# Reading a nanobody interface on the VirB7 lipoprotein

The target is a putative VirB7 lipoprotein from bacteria, a component of type IV secretion systems, which carry DNA and proteins across the cell envelope. The sequence may cover one domain of it.

Target sequence: MKKILMYLVATIALAGCATRQISADQAQPVPTDRVFAFNTAGDGASGQLVVTRDVGAVGGACPLALYIDGTLAAHLRRGESVTLTVPAGSRIVSASFAGKGLCKWGDESAHRREISHMVTAGNKTSIRLALAHDGLIQVSPTAF

The binder is a nanobody of 112 residues, numbered here sequentially along the chain rather than by an antibody scheme.

Starting binder sequence: EVQLVESGGGLVQAGGSLRLSCVASGIDISGKLMAWYRQPPGNERDWVATIASSLLYYADSVKGRFTVSRDNAKNTLYLQMNSLEPEDTATYYCWDFAGDIWGQGTLVTVSS

Structure prediction before any mutation:
């Protein structure tokens, strides 16, 4: 029992993300026709939010839709990064599968993942998007 | 090499049932997102059902009539189709989300 549990814990930890993180410098920029909001500063204090999607084969046919406070900001394919100008304060950063048919299954809320993230005026912060083999999207802050 | 092979299609009368199988080789499907799609004659490929870990999702047109499941020991995905209607006539495909791999399909024909 303990030996089996130890092996399961180790494999679960290693299999948490099936994709691999890259830095924004190594990523390709999201083309402008797939950036829908937050590409220019509005009124008031703002900061930069850099969102980078992992590389790897898993889920490669499926773009991810990125939302800031419920507003669609961009579609990211694997290995892409986007820099957004976002109002300062606590923002809800969420991601789901984008597109119609092939990559959009059932209730979209079942696949959406989100976090609360602090955007500091005049600063740059970074978010990682990752995928698991079971279609789980992970949204997390990152130093890269 | 990863392969998905569907089987179990055929001609069935409306109201009947069929069970489709998708045998996977070169990949372990346990816990992975797998799906069934169908392509009616002359139409685009439509989503039917998805299994993700233990969660099940269905297109509105098949809810209550179709059941997706898998047998991890046989590395096989199933689609149980009950109360078949002529509109269910299509080639049915299984799909591996992670690798973007499709089977070759199995034809289901539902007659009036």
């Amino acid at each position: 029992m303990k030996k089996i549990l130890m092996y399961l814990v180790a494999t679960i930890a290693l299999a948490g993300c099936a994709t691999r993180q890259i830095s924004a410098d190594q990523a390709q920029p999201v083309p402008t026709d797939r950036v829908f909001a937050f590409n220019t500063a509005g009124d008031g204090a703002s900061g930069q939010l850099v969102v980078t999607r992992d590389v790897g084969a898993v889920g490669g046919a499926c773009p991810l839709a990125l939302y800031i406070d419920g507003t669609l900001a961009a579609h990211l394919r694997r290995g892409e990064s986007v820099t957004l100008t976002v109002p300062a304060g606590s923002r809800i950063v969420s991601a789901s599968f984008a597109g119609k048919g092939l990559c959009k299954w059932g209730d979209e809320s079942a696949h959406r993942r989100e976090i609360s993230h602090m955007v500091t005026a005049g600063n740059k912060t970074s978010i990682r998007l990752a995928l698991a083999h079971d279609g789980l999207i992970q949204v997390s802050p990152t130093a890269f | 090499e990863v392969q998905l092979v569907e089987s179990g299609g055929g001609l069935v009368q409306a109201g009947g049932s069929l069970r489709l199988s998708c045998v996977a080789s070169g990949i372990d499907i346990s816990g992975k997102l797998m799906a069934w799609y169908r392509q009616p004659p002359g139409n685009e490929r439509d989503w039917v059902a998805t299994i993700a870990s233990s969660l099940l999702y269905y297109a509105d047109s098949v809810k209550g009539r179709f059941t997706v499941s898998r047998d991890n020991a046989k590395n096989t995905l199933y689609l149980q189709m009950n109360s078949l209607e002529p509109e269910d006539t299509a080639t049915y495909y299984c799909w591996d989300f992670a690798g973007d791999i499709w089977g070759q399909g199995t034809l289901v024909t539902v007659s009036s």

The site centers on the target's Trp105, in a loop that also holds Leu102. Around it lie a loop with Val58, Gly59, Ala61 and Cys62, the strand residues Phe97 and Gly135, the loop residues His133 and Asp134, and His111 in a helix. It is mostly nonpolar, with polar groups toward one side. The binder met Trp105 with Leu33, Tyr37, Trp47, Trp95 and Phe97. Structures and binding effects alike were computed, by judging modelled interfaces, and nothing was measured.

## Tyrosine 57 to arginine, phenylalanine 97 to tyrosine

The first variant changed two loops. Tyr57, in CDR2, packed on the target's His111. Phe97, in CDR3, sat among Gly59, Cys62, Phe97, Trp105 and Gly135 of the target. Of the two, the template and this variant, the better predicted binder was the template, by a wide margin, so it stayed in place. The model gave no dependable picture of the new contacts. One possible reason is that tyrosine brought a polar hydroxyl into a largely nonpolar pocket, though the arginine may have contributed.

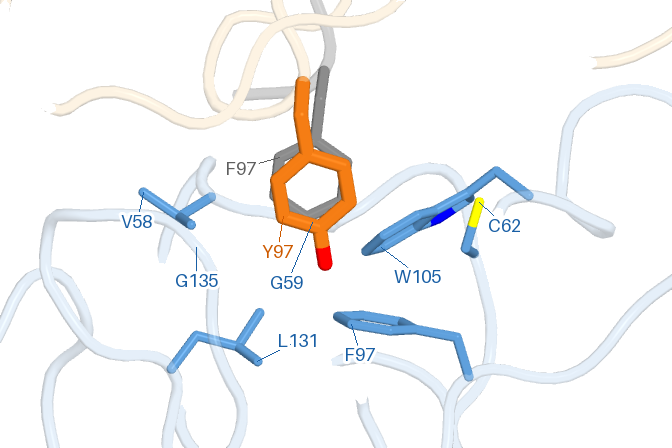
Phenylalanine 97 to tyrosine, with the old side chain in gray, the new one in orange and target residues including Phe97, Trp105 and Gly135 in blue. Throughout, dashed lines are the polar contacts of just the one model drawn; the text follows the consensus of the predictions, so the two can differ.

## Leucine 33 to aspartate, tryptophan 95 to glutamine

Leu33, in CDR1, packed on the target's Trp105 and Asp134, and its backbone hydrogen-bonded to the backbone of His133. Trp95, in CDR3, packed on Trp105. The model suggested that the paired change left affinity for the target far lower than before, and the template was kept. No trustworthy new contacts emerged. Both changes put polar groups against Trp105, and aspartate also set a negative charge near Asp134, which probably hurt.

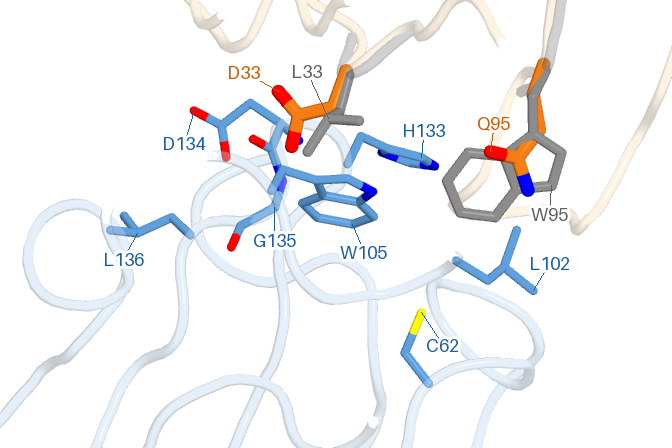
Leucine 33 to aspartate and tryptophan 95 to glutamine, laid onto the template's pose, near target residues Leu102, Trp105, His133 and Asp134.

## Leucine 33 to valine, alanine 52 to isoleucine

This variant kept both positions nonpolar. Leu33 had the contacts just described, while Ala52, in CDR2, made only slight contact with the target's Asp134. If I had to sum up the predicted effect in a word, it would be worse, clearly though not drastically, and the template stood. The modelled interface was too uncertain to read. Valine is smaller than leucine and may have filled the space by Trp105 less well; the share owed to isoleucine is unknown.

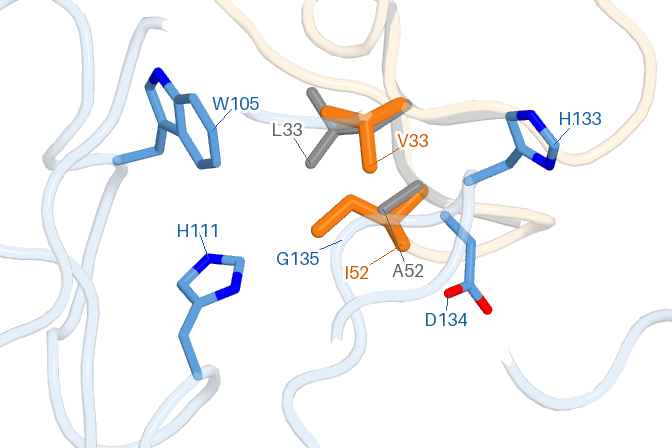
Leucine 33 to valine and alanine 52 to isoleucine, laid onto the template's pose, near target residues Trp105, His111, His133 and Asp134.

## Lysine 32 to phenylalanine, threonine 50 to asparagine

Lys32, in CDR1, packed on the target's His133, and Thr50, in CDR2, lightly touched Trp105. Binding-wise, the variant was predicted to be improved, by a plain margin, and both changes were carried into a new template. Phe32 still packed on His133, and Asn50 now packed on Trp105. There were losses too: Trp47 let go of Gly106, Asp100 let go of Ala61, and the backbone hydrogen bond from Ala98 to Gly59 disappeared. An aromatic ring may suit His133 better than a charged chain, but the two changes were not separated.

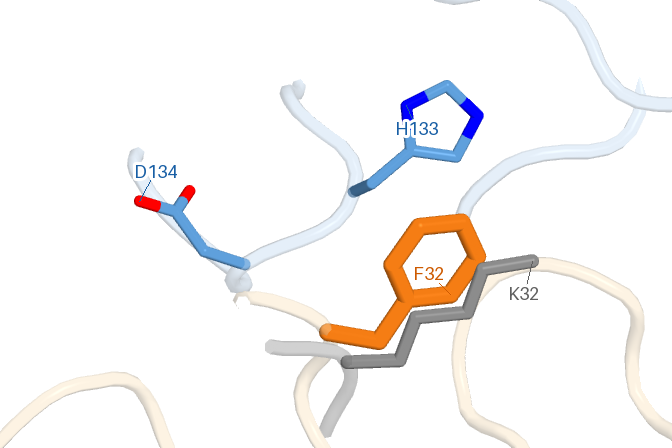
Lysine 32 to phenylalanine, near target residues His133 and Asp134.

## Leucine 33 to aspartate, serine 53 to asparagine

Aspartate returned at position 33, now with a change at Ser53, a CDR2 residue in marginal contact with the target's Asp134. Leu33 still packed on Trp105 and Asp134. Predicted affinity after the change stood far below that of the template, which was retained. The new contacts could not be placed with confidence. Again, a negative charge beside Asp134 and a nonpolar ring is the likeliest cause.

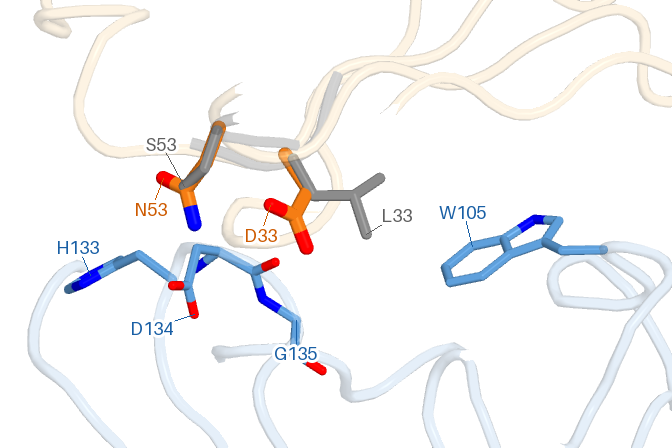
Leucine 33 to aspartate and serine 53 to asparagine, laid onto the template's pose, near target residues Trp105, His133, Asp134 and Gly135.

## Phenylalanine 32 to leucine, leucine 33 to arginine

Here two neighbors in CDR1 changed together: Phe32, which packed on the target's His133, and Leu33, which packed on Trp105 and Asp134. Of the template and this variant, the better binder by prediction was the template, and by far; it remained the reference. No reliable contacts could be assigned to either new residue. Arginine might have been expected to pair with Asp134, but its charge and length probably fitted poorly where leucine had packed.

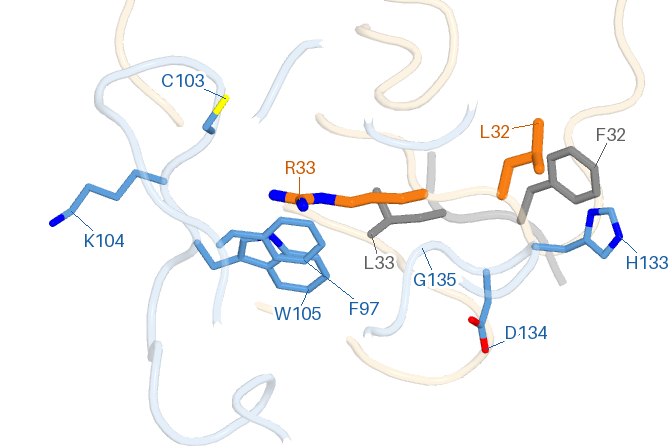
Phenylalanine 32 to leucine and leucine 33 to arginine, near target residues Trp105, His133 and Asp134.

## Phenylalanine 32 to aspartate, phenylalanine 97 to glutamate

Both aromatic residues became acidic in this variant. Phe32 packed on the target's His133, and Phe97 filled the pocket formed by Gly59, Cys62, Phe97, Trp105 and Gly135. The model suggested that the change left affinity much lower than before, so neither residue was carried forward. The new interface was not resolved. Placing a charge in that nonpolar pocket was probably costly, whatever aspartate did beside His133.

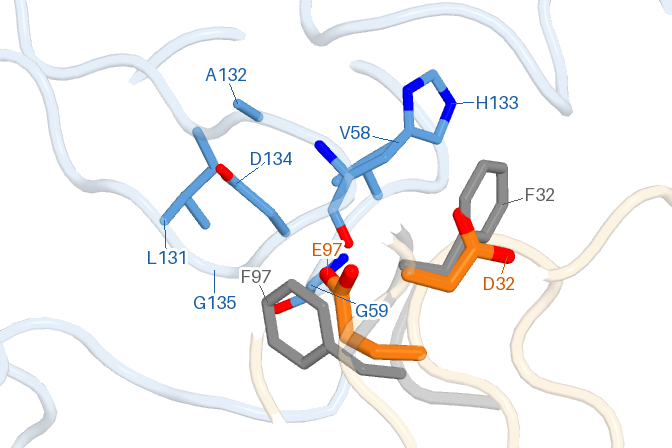
Phenylalanine 32 to aspartate and phenylalanine 97 to glutamate, laid onto the template's pose, near target residues Val58, Gly59, His133 and Gly135.

## Asparagine 50 to serine, phenylalanine 97 to leucine

Asn50 packed on the target's Trp105, and Phe97 occupied its pocket beside the same residue. In a word, the predicted effect was worse, and heavily so; the template was unchanged. Its replacement contacts could not be read. Leucine is nonpolar, so polarity cannot be the complaint at position 97. The loss of the aromatic ring may be, with serine's shorter side chain as a second suspect.

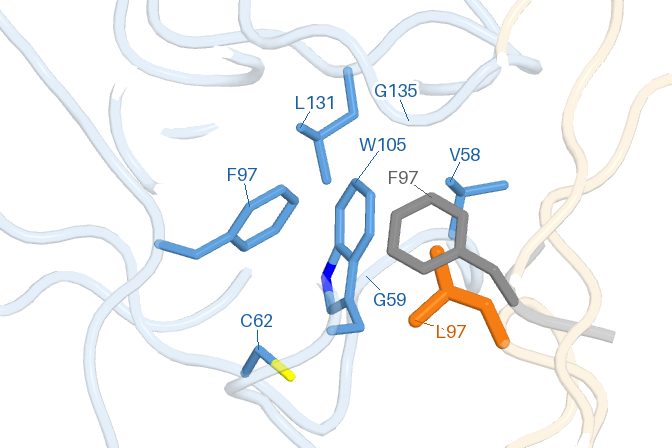
Phenylalanine 97 to leucine, near target residues Gly59, Cys62, Phe97 and Trp105.

## Leucine 33 to histidine, asparagine 50 to valine

Both residues packed on the target's Trp105, and Leu33 also packed on Asp134. Binding-wise, the variant was predicted to be severely impaired, and the template held. The model offered no firm view of the new side chains. Histidine is more polar than leucine, which may have weakened the packing on Trp105, but valine's part cannot be told apart from it.

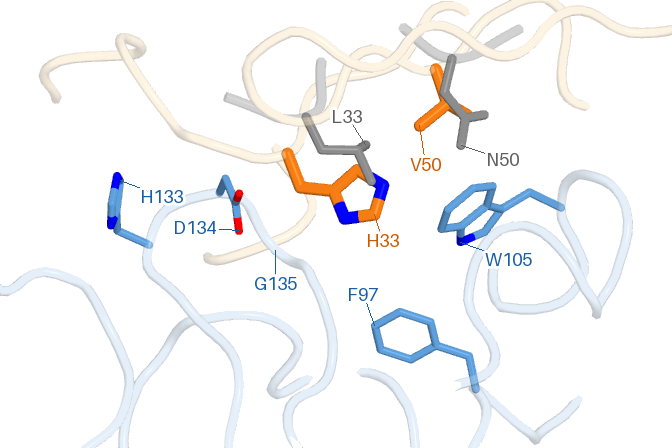
Leucine 33 to histidine and asparagine 50 to valine, near target residues Phe97, Trp105, His133 and Asp134.

## Phenylalanine 32 to histidine, leucine 33 to isoleucine

Phe32 packed on the target's His133, and Leu33 on Trp105 and Asp134. Predicted affinity after this pair of changes stood far below that of the template, which was kept. No clear contacts were available for the new residues. Isoleucine is as nonpolar as leucine and about the same size, so the size of the drop is hard to explain; the more polar histidine may account for some of it.

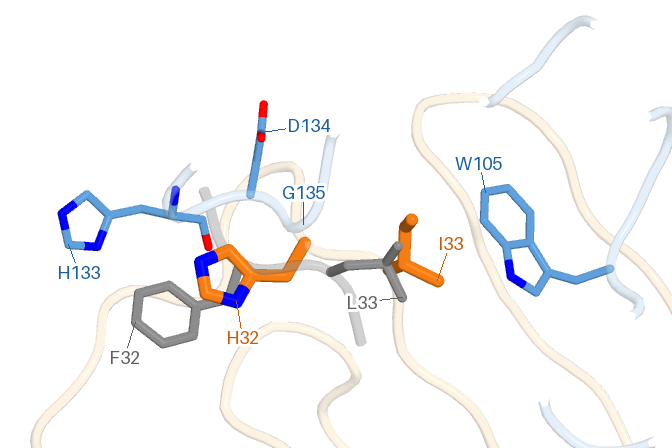
Phenylalanine 32 to histidine and leucine 33 to isoleucine, near target residues Trp105, His133 and Asp134.

## Glycine 31 to methionine, alanine 98 to leucine

Gly31, in CDR1, only grazed the target's His133 and Asp134. Ala98, in CDR3, packed on Val58 and His133, with a backbone hydrogen bond to Val58. Between the template and this variant, the template was predicted to bind far better, and it stayed. The new arrangement was too uncertain to describe. Leucine's extra bulk may have crowded a spot that suited small alanine, though methionine could also have done harm.

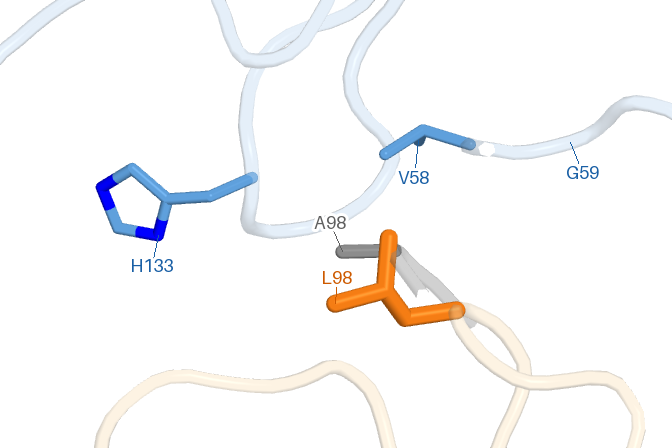
Alanine 98 to leucine, near target residues Val58, Gly59 and His133.

## Phenylalanine 32 to isoleucine, leucine 33 to phenylalanine

This variant moved the aromatic ring one position along CDR1. Phe32 had packed on the target's His133, and Leu33 on Trp105 and Asp134. The model suggested that the change left affinity lower than before, plainly but not hugely, and the template was kept. Ile32 still packed on His133. Phe33 retained its predecessor's contacts, including the backbone bond to His133, and added Gly135. Elsewhere, Asn50 lost Trp105 and Trp95 lost Leu102, perhaps because the larger ring at 33 disturbed its neighbors.

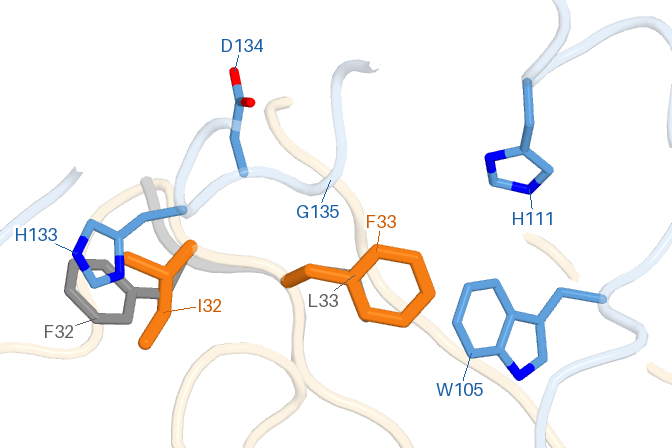
Phenylalanine 32 to isoleucine and leucine 33 to phenylalanine, near target residues Trp105, His111, His133 and Asp134.

## Phenylalanine 32 to histidine, tryptophan 95 to isoleucine

Phe32 packed on the target's His133, and Trp95 on Leu102 and Trp105. The one-word summary of the prediction is worse, by a large margin, and neither change was adopted. The new contacts stayed unclear. Isoleucine is nonpolar but much smaller than tryptophan and has no ring, so it probably covered less of Leu102 and Trp105. Histidine 32 may have added to the loss.

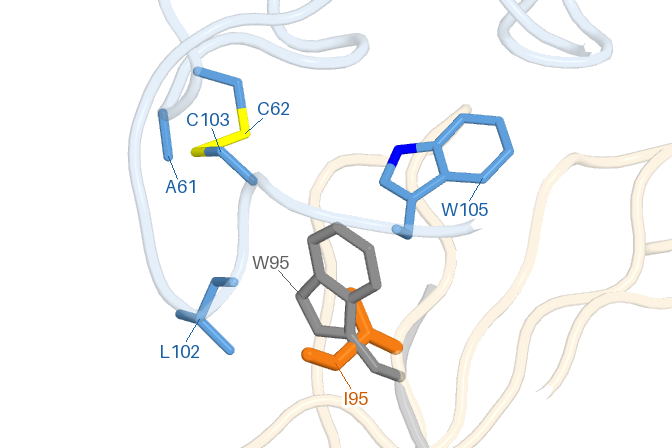
Tryptophan 95 to isoleucine, near target residues Ala61, Cys62, Leu102 and Trp105.

## Glycine 99 to tyrosine, aspartate 100 to asparagine

At the tip of CDR3, Gly99 had no steady contact with the target, and Asp100 lightly touched Ala61 and Leu102. Binding-wise, the variant was predicted to be greatly improved, and both changes entered a new template. Tyr99 packed on Ala57 and Val58, Asn100 packed on Ala61, and the backbone hydrogen bond from Ala98 to Gly59 returned. Tyrosine probably helped by supplying a large side chain where glycine had none. Removing aspartate's charge next to nonpolar residues may also have helped, but the two were not tested apart.

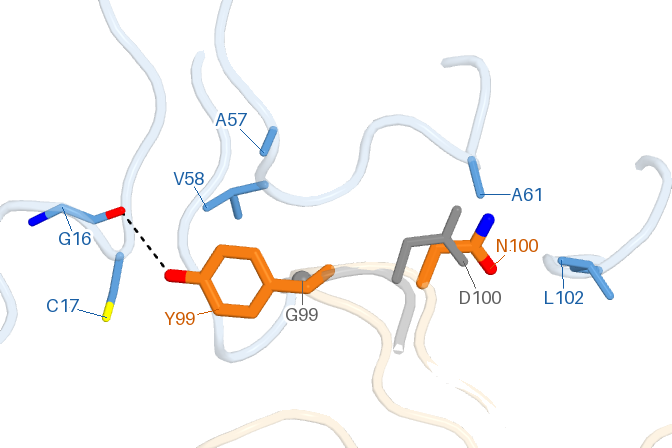
Glycine 99 to tyrosine and aspartate 100 to asparagine, near target residues Ala57, Val58, Ala61 and Leu102.

## Phenylalanine 97 to arginine, asparagine 100 to glutamine

In the new template Phe97 also reached the target's Leu131 and His133, and Asn100 packed on Ala61. Predicted affinity after this change stood far below that of the template, which was retained. No usable contacts came from the model. A positive charge in the nonpolar pocket is the likelier fault; glutamine, only slightly longer than asparagine, cannot be judged here.

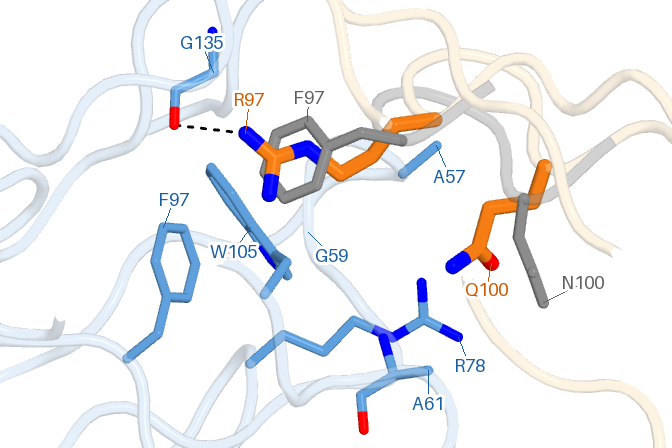
Phenylalanine 97 to arginine and asparagine 100 to glutamine, near target residues Gly59, Ala61, Phe97 and Trp105.

## Glycine 31 to histidine, leucine 55 to arginine

Gly31 only brushed the target's Asp134, and Leu55, in CDR2, only brushed Ala110. Of the two, the template and this variant, the better predicted binder was the variant, by a plain margin, and it became the template. The backbone of residue 31 now hydrogen-bonded to the backbone of Asp134, and the side chain of Arg55 hydrogen-bonded to that same backbone. Arginine's positive charge probably also suits the acidic Asp134. How much histidine contributed is open.

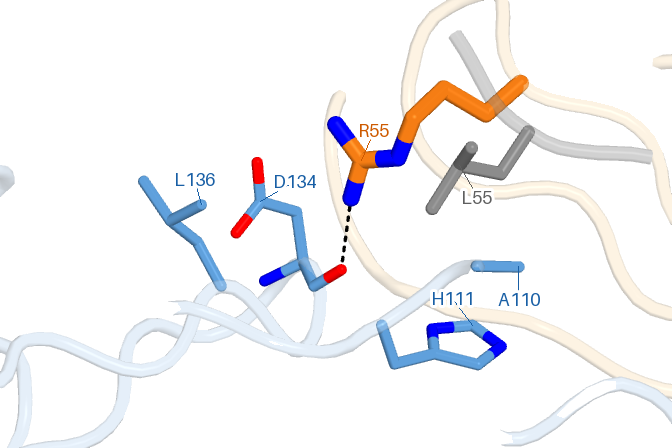
Leucine 55 to arginine, near target residues Ala110, His111, Asp134 and Leu136.

## Leucine 33 to phenylalanine, tryptophan 95 to tyrosine

Phenylalanine was tried again at 33, this time with a change at Trp95. Leu33 packed on the target's Trp105 and Asp134, and Trp95 on Leu102 and Trp105. The model suggested that the change left affinity far lower than before, so the template stood. The new contacts could not be trusted. Tyrosine is aromatic but smaller and more polar than tryptophan, and may have covered Leu102 and Trp105 less fully.

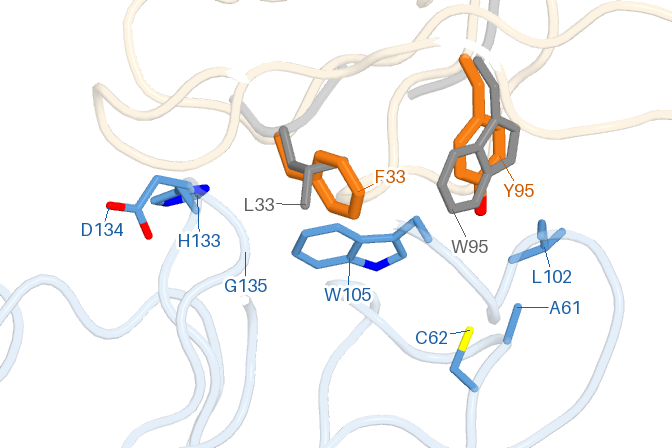
Leucine 33 to phenylalanine and tryptophan 95 to tyrosine, near target residues Leu102, Trp105, His133 and Asp134.

## Arginine 55 to asparagine, asparagine 100 to glutamate

The side chain of Arg55 hydrogen-bonded to the backbone of the target's Asp134, and Asn100 packed on Ala61. In a word, the predicted effect was much worse, and the template was left as it was. The model settled on no clear contacts. Asparagine is shorter than arginine and uncharged, while glutamate restored a negative charge beside nonpolar Ala61; either could explain the drop.

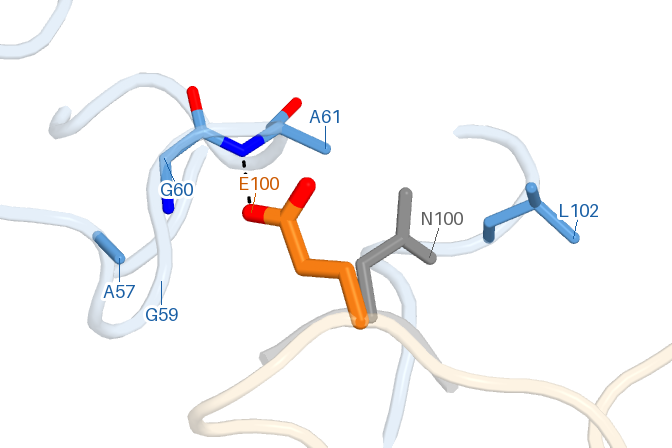
Asparagine 100 to glutamate, near target residues Ala57, Gly59, Ala61 and Leu102.

## The best design and what this target wants

The overall best was the variant with histidine 31 and arginine 55, which also carried phenylalanine 32, asparagine 50, tyrosine 99 and asparagine 100. It was predicted to bind far better than the starting design.

Final binder sequence: EVQLVESGGGLVQAGGSLRLSCVASGIDISHFLMAWYRQPPGNERDWVANIASSRLYYADSVKGRFTVSRDNAKNTLYLQMNSLEPEDTATYYCWDFAYNIWGQGTLVTVSS

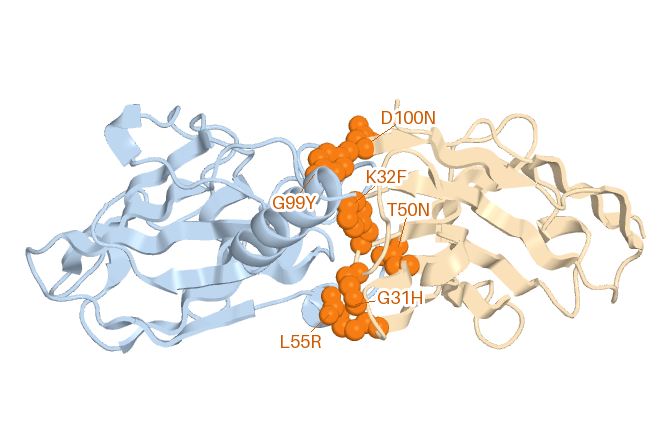
The whole final complex, with the target in pale blue, the binder in pale orange and the side chains that differ from the start as orange spheres.

The predictions favor a nonpolar, largely aromatic core around the target's Trp105. Position 97 appears to need phenylalanine: tyrosine, leucine, glutamate and arginine all came with large predicted losses, though always beside a second change. Position 95 favors tryptophan over glutamine, isoleucine or tyrosine, with the same caveat. Position 33 favors leucine. Charged and polar replacements did badly, and even valine, isoleucine and phenylalanine fell short in their pairs.

Around that core, phenylalanine at 32 looks best against His133, and asparagine at 50 against Trp105, though no variant isolated either. At the tip of CDR3, the predictions favor a large aromatic residue at 99, over Ala57 and Val58, and asparagine at 100, by Ala61. Small alanine at 98 is worth keeping. Near Asp134, arginine at 55 offers a side-chain hydrogen bond and a matching charge, while histidine at 31 is supported only as its partner.

What to avoid, on these predictions, is charge in the pocket around Phe97 and Trp105, acidic residues near Asp134, and smaller or more polar stand-ins for the core aromatics. Because every variant paired two changes, single changes at 32, 50, 99 and 31 would be the most informative next comparisons.